Mutating an antibody Fv against a minor tail protein

The starting design was an antibody Fv modelled against a minor tail protein, with its heavy CDR3 lying along a target strand.

Target sequence: MAEGWTKDPGAKLDYHFDWIRWLEAGESITTSTFEVTAGLTVENTENVATNTTVWLSGGQRGQAYTITNRVVTSAGRIDERSAILRVRDR

Starting Fv: VH: EVQLVQSGAEVKKPGSSVKVSCKASGGIFRNYVISWVRQAPGQGLEWMGGYIPIVEFPNYAQKFQGRVTITADESTSTAYMELSSLRSEDTAVYYCARAEVEEYDGIVFEGYTLDYWGQGTLVTVSS VL: DIQMTQSPSSLSASVGDRVTITCRASQSVHKFLNWYQQKPGKAPKLLIYDISSLQSGVPSRFSGSGSGTDFTLTISSLQPEDFATYYCQQSRGFTITFGQGTKLEIK

Predicted complex (target, then binder):
């Protein structure tokens, strides 16, 4: 069984960050940027209310990559969250 | 309920290696981050490293890089920590501890809380 | 490396006292700050996670606060079973660092 994460090296995939637990009531995300470990490419990003999304491409099968999302909120706060992804066949 | 049971105490000579096991029960082992934390006599807690089975990702404290290897065997729900080139200052109680990871759509998020701990394994390094 | 510095390194207090222990990080750890209690001869026990959330089974006299780099553990009315060593811990970026510990003793 492919563990939790699977990504074909040539496929574009979208990944979601839910920020609700990190924000105050009524606070939303105004700016969202993503940095990734070399080997992955950020193709597009989006933020809606308390959620952010990144579209990624590339990566080598069997390699693990770090994804870091940095946001600016409607209250002027700056915050970051990181995640790990491993590229493999499904 | 999650339980972590470690292998027994060891006495080692300088220059040798030690491998401590940590068997988990309860919960889903693949969702655990198993960390290893040691405590020298009378001293504080020192994180050595951890392993995330879902993404097969080991991460080691800089101090131990090159001397520590942390692995896991999902079929037996057992994590292992091996420390090589032992010195007298490596005498300590070695704990395993787990965090359940936040995983969504194949990515594993940071922010580990060590909620269950093993009983500790005393490793004594003396000539 | 993110360094975690606890203050004080030890203190003496009486049952019923309000006790405050602080923890400072060398750089922001965001919300990734936890507190542990350790009694002699025992493994550490989680008290508070994510700055201020109480672990299940932890009495409400324990509370946590702070943000970014400066954090506080408070025991509002000290009980006999609270005499122990306390550690803060950060886990930003998949690494873990503990403070050096604060030993709380009976006066």

Numbering is sequential along each chain, and antibody residues are always marked heavy or light. Heavy V108 and E110 paired backbone to backbone with target I84 and S82, while heavy I107 and F109 covered a hydrophobic patch around target Y15, F17, A83 and L85. Heavy CDR2 met target I84, R86 and R88. The light chain reached target R21, W22, D79 and E80, and laid light F94 over target S82 through I84.

All structures and outcomes here came from computational prediction, with no assay behind them.

The first mutant, heavy F109M, was a poorer predicted binder than the start. The phenylalanine had rested against target F17, R81 and A83. Methionine kept F17 and A83 but lost R81, which also lost its salt bridge to heavy E102. A flexible chain probably filled this site less well than a flat ring.

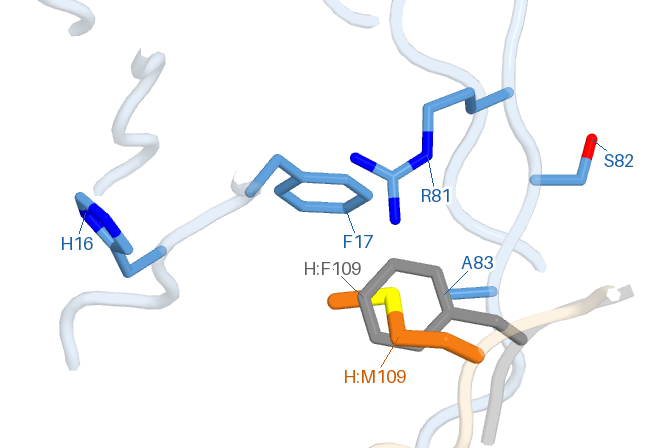
Heavy F109M beside target F17, R81 and A83, with the old side chain gray, the new one orange and target residues blue. Throughout, dashed lines are the polar contacts of just the one model drawn; the text counts only contacts that most of the models share.

Light F94D gave a far poorer predicted binder. The original ring covered target S82, A83 and I84, but the mutant could not be placed reliably, so its contacts were unknown. A likely cause was the cost of putting a charge against a largely nonpolar surface.

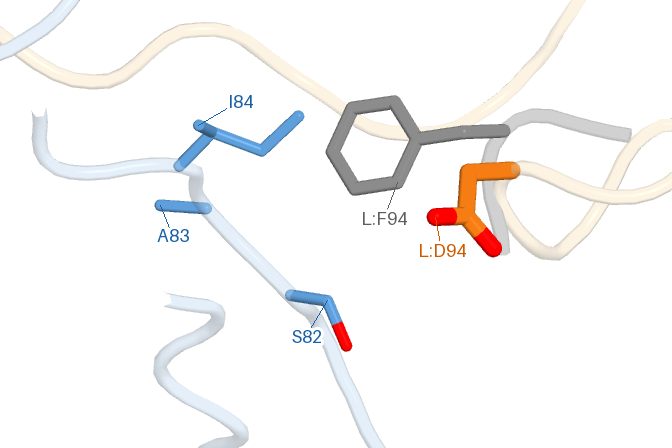
Light F94D with target S82, A83 and I84.

With light F94V, the Fv was a poorer predicted binder, again without a trustworthy pose. Valine is hydrophobic but short and branched, and presumably could not span target S82 through I84 as phenylalanine had. Greasiness alone did not seem to be enough here.

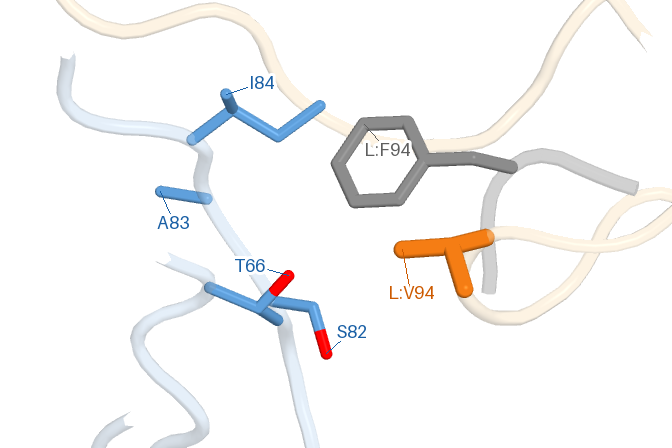
Light F94V near target T66, S82, A83 and I84.

Heavy Y104N and G106I together made a poorer predicted binder. The tyrosine had only grazed target H16, and the glycine target W5, I84 and L85. The mutant's placement was too uncertain to read. Isoleucine might have crowded the interface or restricted a loop shape that glycine allowed, but neither mutation was tested alone.

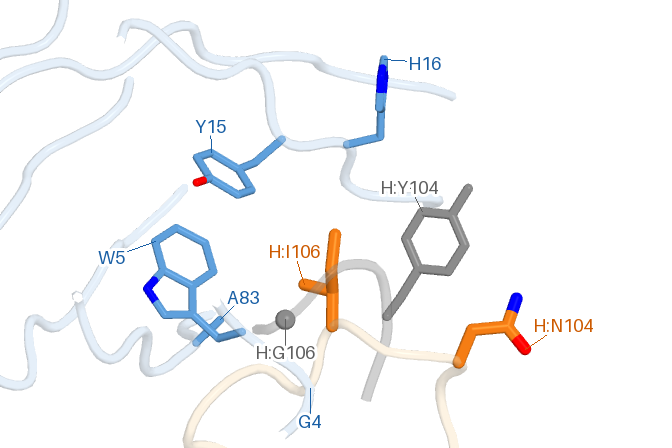
Heavy Y104N and G106I laid onto the earlier design's pose, near target W5, Y15 and H16.

Light R92K produced a better predicted binder and became the current lead. Arginine had formed a salt bridge with target E80, and lysine kept that bridge while also packing against the glutamate. Its slimmer side chain may have settled closer without giving up the positive charge that suited this acidic spot.

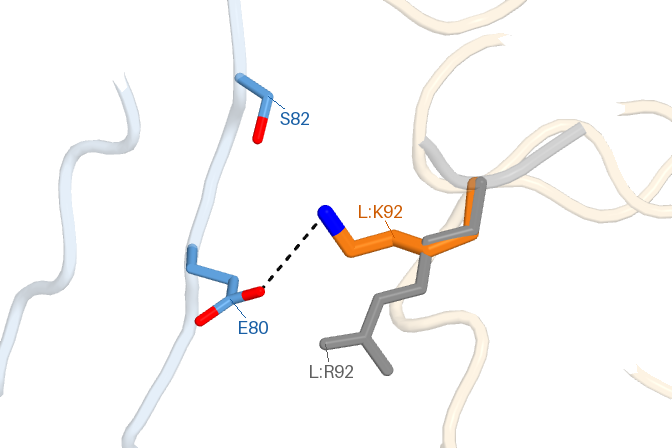
Light R92K with target E80 and S82.

Heavy F109Y was a poorer predicted binder than that lead. Tyrosine stayed against target F17 and A83 and hydrogen bonded to the backbone of target H16, but left target R81. The pose shifted, separating heavy I107 from target I84 and breaking the bridge between light K92 and target E80. Accommodating the hydroxyl apparently cost more than its bond returned.

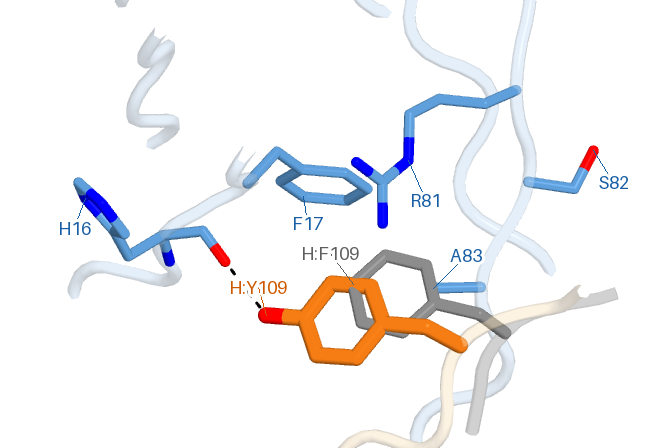
Heavy F109Y among target H16, F17, R81 and A83.

Combining heavy V55A with the reversion light K92R yielded a poorer predicted binder. Alanine preserved the backbone hydrogen bond to target R86 but lost valine's packing against target I84 and R86. Arginine still bridged to target E80 without lying against it. The reversion undid an earlier gain, so the cost of the alanine itself remained unclear.

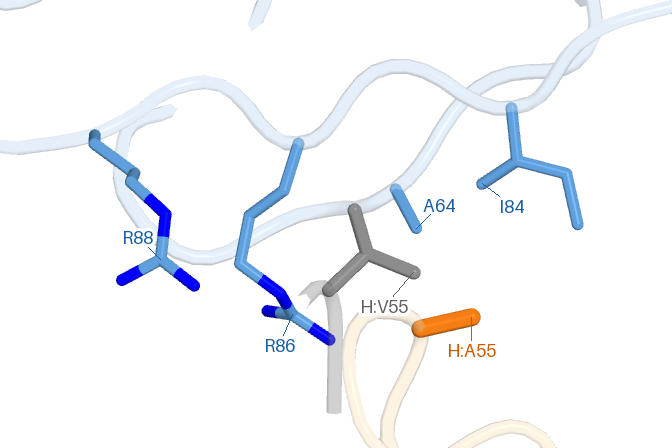
Heavy V55A near target I84, R86 and R88.

The mutant carrying heavy E103N and V108W was a poorer predicted binder. Heavy position 103 had no consistent target contact before or after, and tryptophan simply kept valine's backbone bond to target I84. Meanwhile, heavy F57 and I107 both came away from I84. The bulky indole may have disturbed its neighbours, though the lost negative charge could also have mattered.

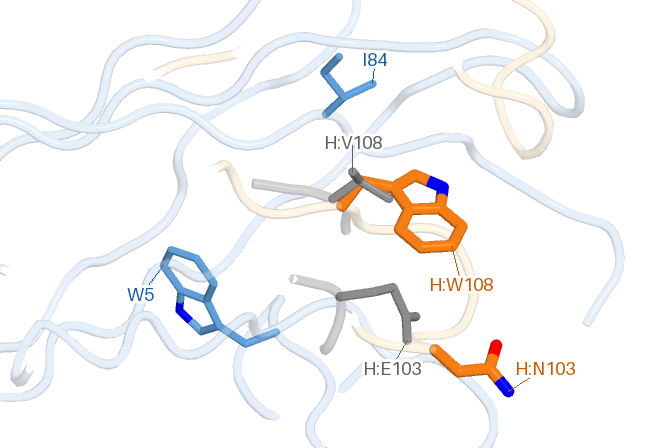
Heavy E103N and V108W with target W5 and I84.

Heavy D105N left the Fv a poorer predicted binder. Aspartate had only brushed target W5, Y15 and H16, whereas asparagine formed a hydrogen bond to the backbone of target D14. The contacts did not explain the decline, a reminder that an added hydrogen bond need not be a net gain.

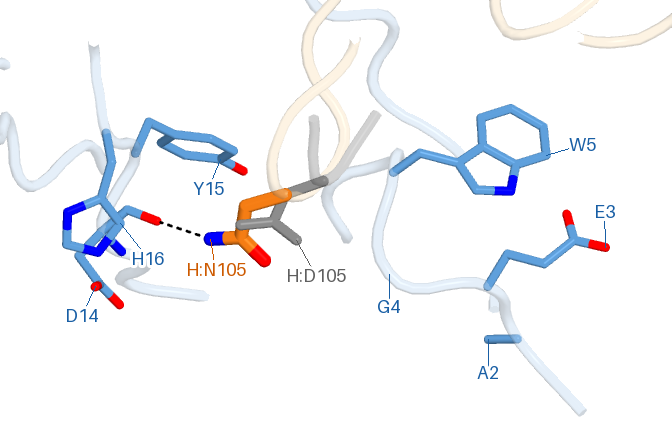
Heavy D105N near target W5, D14, Y15 and H16.

Heavy I107L, heavy Y112F and light H30Y together gave a better predicted binder, and all three entered the current lead. Leucine held target Y15, F17, A83 and L85 while releasing I84, and heavy position 112 made no lasting contact in either form. The light-chain histidine had touched target D79 and E80, while tyrosine lay against target W19, W22, D79 and R81. Light K92 also gained a salt bridge to target D79. Aromatic packing against the tryptophans was a plausible source of the gain, but no mutant isolated it.

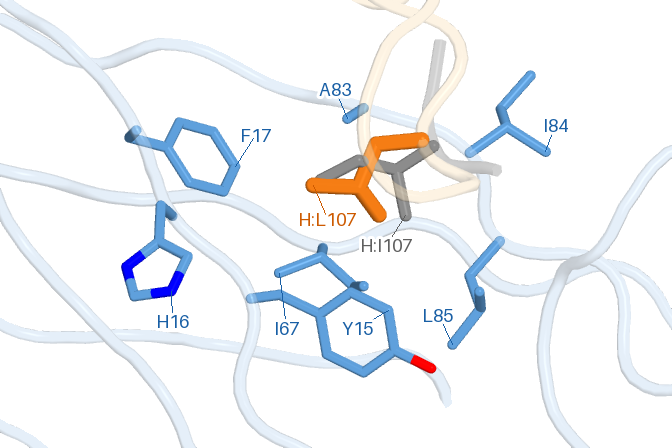
Heavy I107L with target Y15, F17, A83, I84 and L85.

Heavy R30K, G106V and E110G, made together, resulted in a far poorer predicted binder with no dependable pose. In the lead, heavy R30 sat near the like charge of target R88, heavy G106 skimmed the surface, and heavy E110 packed against target R81 and S82 while bonding to the S82 backbone. Glycine at heavy 110 may have loosened that strand pairing, and valine at heavy 106 may have strained the loop. Their shares could not be separated.

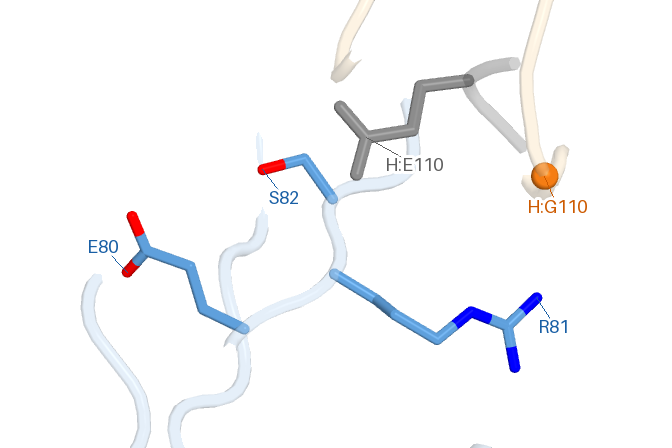
Heavy E110G laid onto the earlier design's pose, beside target E80, R81 and S82.

Heavy F109Y, tried on the updated lead, again made a poorer predicted binder. As before, it retained target F17 and A83, bonded to the backbone of target H16 and lost target R81. Methionine had lost R81 too, suggesting that this contact was part of phenylalanine's advantage.

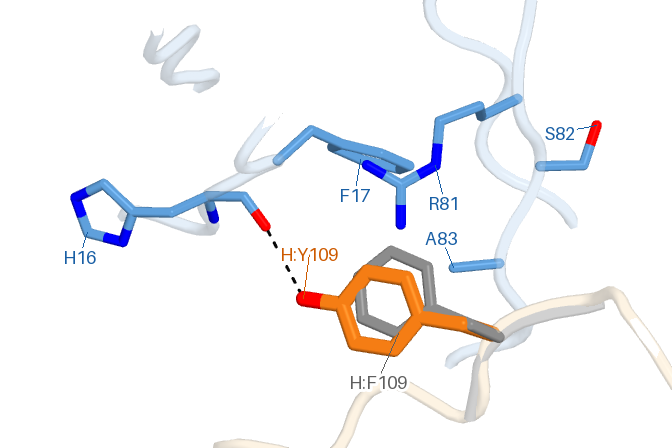
Heavy F109Y beside target H16, F17, R81 and A83.

Heavy R30Y was about as good a predicted binder as the current lead and was not kept. It removed a positive charge near target R88, but tyrosine made only glancing contact there, and heavy F57 lost its packing against target A64. Either the repulsion mattered little or its relief was offset.

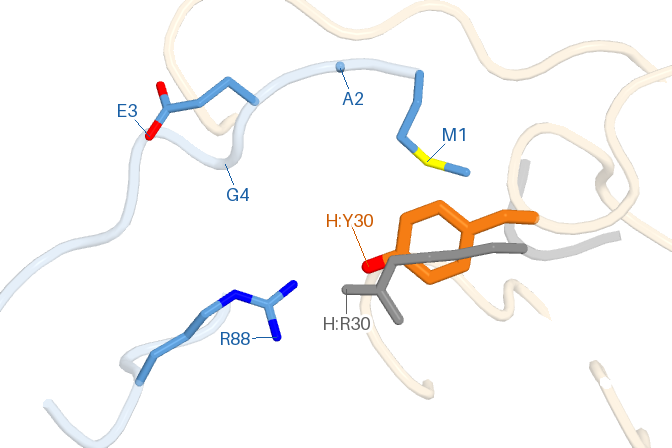
Heavy R30Y near target M1, E3 and R88.

Light K31R with light F32Y made a better predicted binder, which took over as the current lead. Lysine had hardly reached target R21, whereas arginine lay against R21 and W22. Its flat guanidinium group can stack on such side chains, which may have outweighed the like charges. Tyrosine added a hydrogen bond to target R81 where phenylalanine had made no regular contact. Either mutation could have driven the gain, which came despite a lost backbone bond between heavy E56 and target R86.

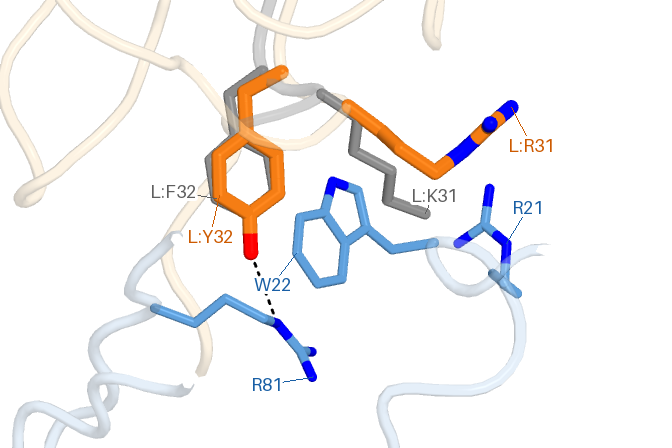
Light K31R and F32Y with target R21, W22 and R81.

The reversion light K92R, this time alone, gave a comparable predicted binder, and lysine stayed. Lysine had bridged to target D79 while packing against target E80 and bonding to its backbone. Arginine bridged to E80 instead. In this background, either positive residue seemed to serve the acidic pair.

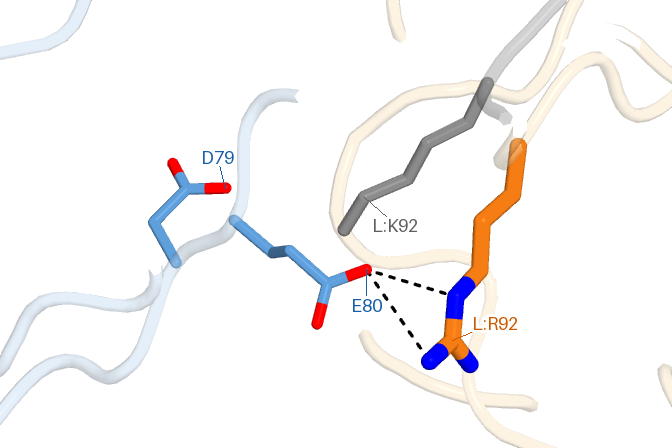
Light K92R beside target D79 and E80.

Heavy E110D was a better predicted binder and became the current lead. Aspartate preserved the hydrogen bonds to the backbone of target S82 and the packing against that residue, but gave up glutamate's contact with target R81. Light K92 also lost its bond to the target E80 backbone. The contacts offered no clear reason for the gain, though a shorter side chain has less flexibility to surrender when it forms the same bonds.

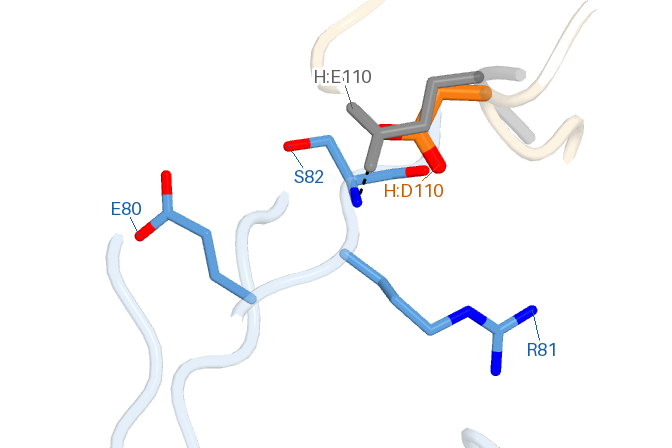
Heavy E110D with target E80, R81 and S82.

Light F94W turned the lead into a far poorer predicted binder. Tryptophan still covered target A83 and I84 but no longer S82, and light R31 lost a hydrogen bond to the backbone of target R21. Those changes looked modest for so large a drop. Taken with the aspartate and valine mutants, the result suggested a site closely matched to phenylalanine's size and shape.

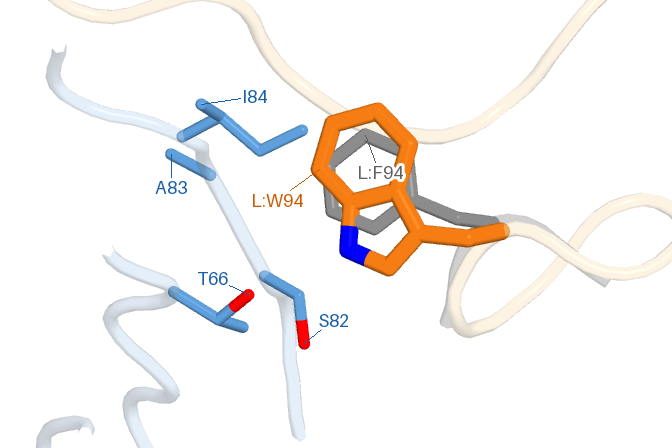
Light F94W near target T66, S82, A83 and I84.

Light S28Y was neither a better nor a poorer predicted binder, so the lead stood. Serine's hydrogen bond to target D79 disappeared, and tyrosine found no stable partner. Other contacts reshuffled: heavy E102 gained a salt bridge to target R21, for example, while heavy E56 lost its bridge to target R86. The serine's bond appeared dispensable, or was compensated for.

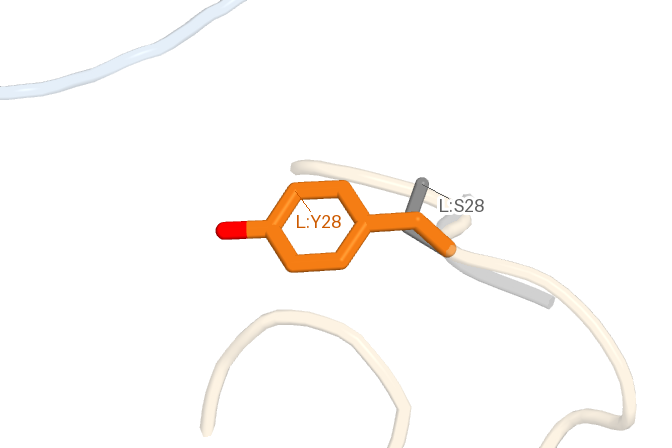
Light S28Y, with the old binder laid onto the new pose and no target residue close enough to draw.

The best design overall was the lead reached with heavy E110D, a far better predicted binder than the start, with a confidently modelled interface. It carried heavy I107L, E110D and Y112F, and light H30Y, K31R, F32Y and R92K.

Final Fv: VH: EVQLVQSGAEVKKPGSSVKVSCKASGGIFRNYVISWVRQAPGQGLEWMGGYIPIVEFPNYAQKFQGRVTITADESTSTAYMELSSLRSEDTAVYYCARAEVEEYDGLVFDGFTLDYWGQGTLVTVSS VL: DIQMTQSPSSLSASVGDRVTITCRASQSVYRYLNWYQQKPGKAPKLLIYDISSLQSGVPSRFSGSGSGTDFTLTISSLQPEDFATYYCQQSKGFTITFGQGTKLEIK

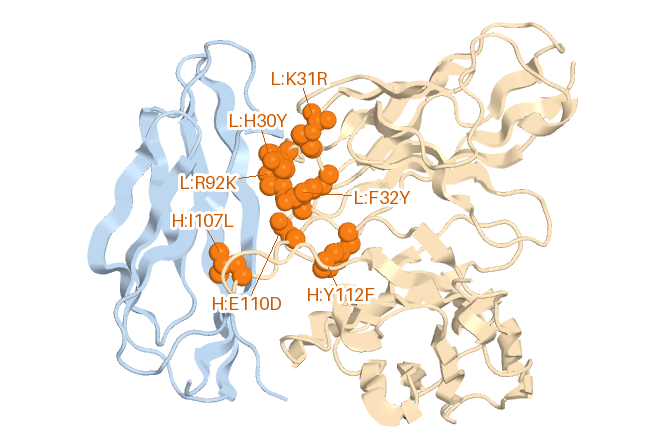
The whole final complex, with the target pale blue, the binder pale orange and side chains that differ from the start as orange spheres.

For this target, the predictions favored a heavy CDR3 paired with the strand at target S82 to I84, through valine at heavy 108 and an acidic residue, preferably aspartate, at heavy 110. Around that pairing they favored closely fitted hydrophobic groups: phenylalanine at both heavy 109 and light 94, with aliphatic side chains retained at heavy 55 and 107. On the light chain, a positive residue at 92 suited target D79 and E80, with lysine at least as good as arginine. Light Y30, R31 and Y32 suited the surface formed by target W19, R21, W22 and R81, although each was tested only in combination.

The predictions argued most strongly against replacing either key phenylalanine, even with another aromatic. They also disfavored asparagine at heavy 105, and combinations that put a branched residue at heavy 106, tryptophan at heavy 108 or glycine at heavy 110. Heavy 30 and light 28 each tolerated tyrosine, with no predicted benefit.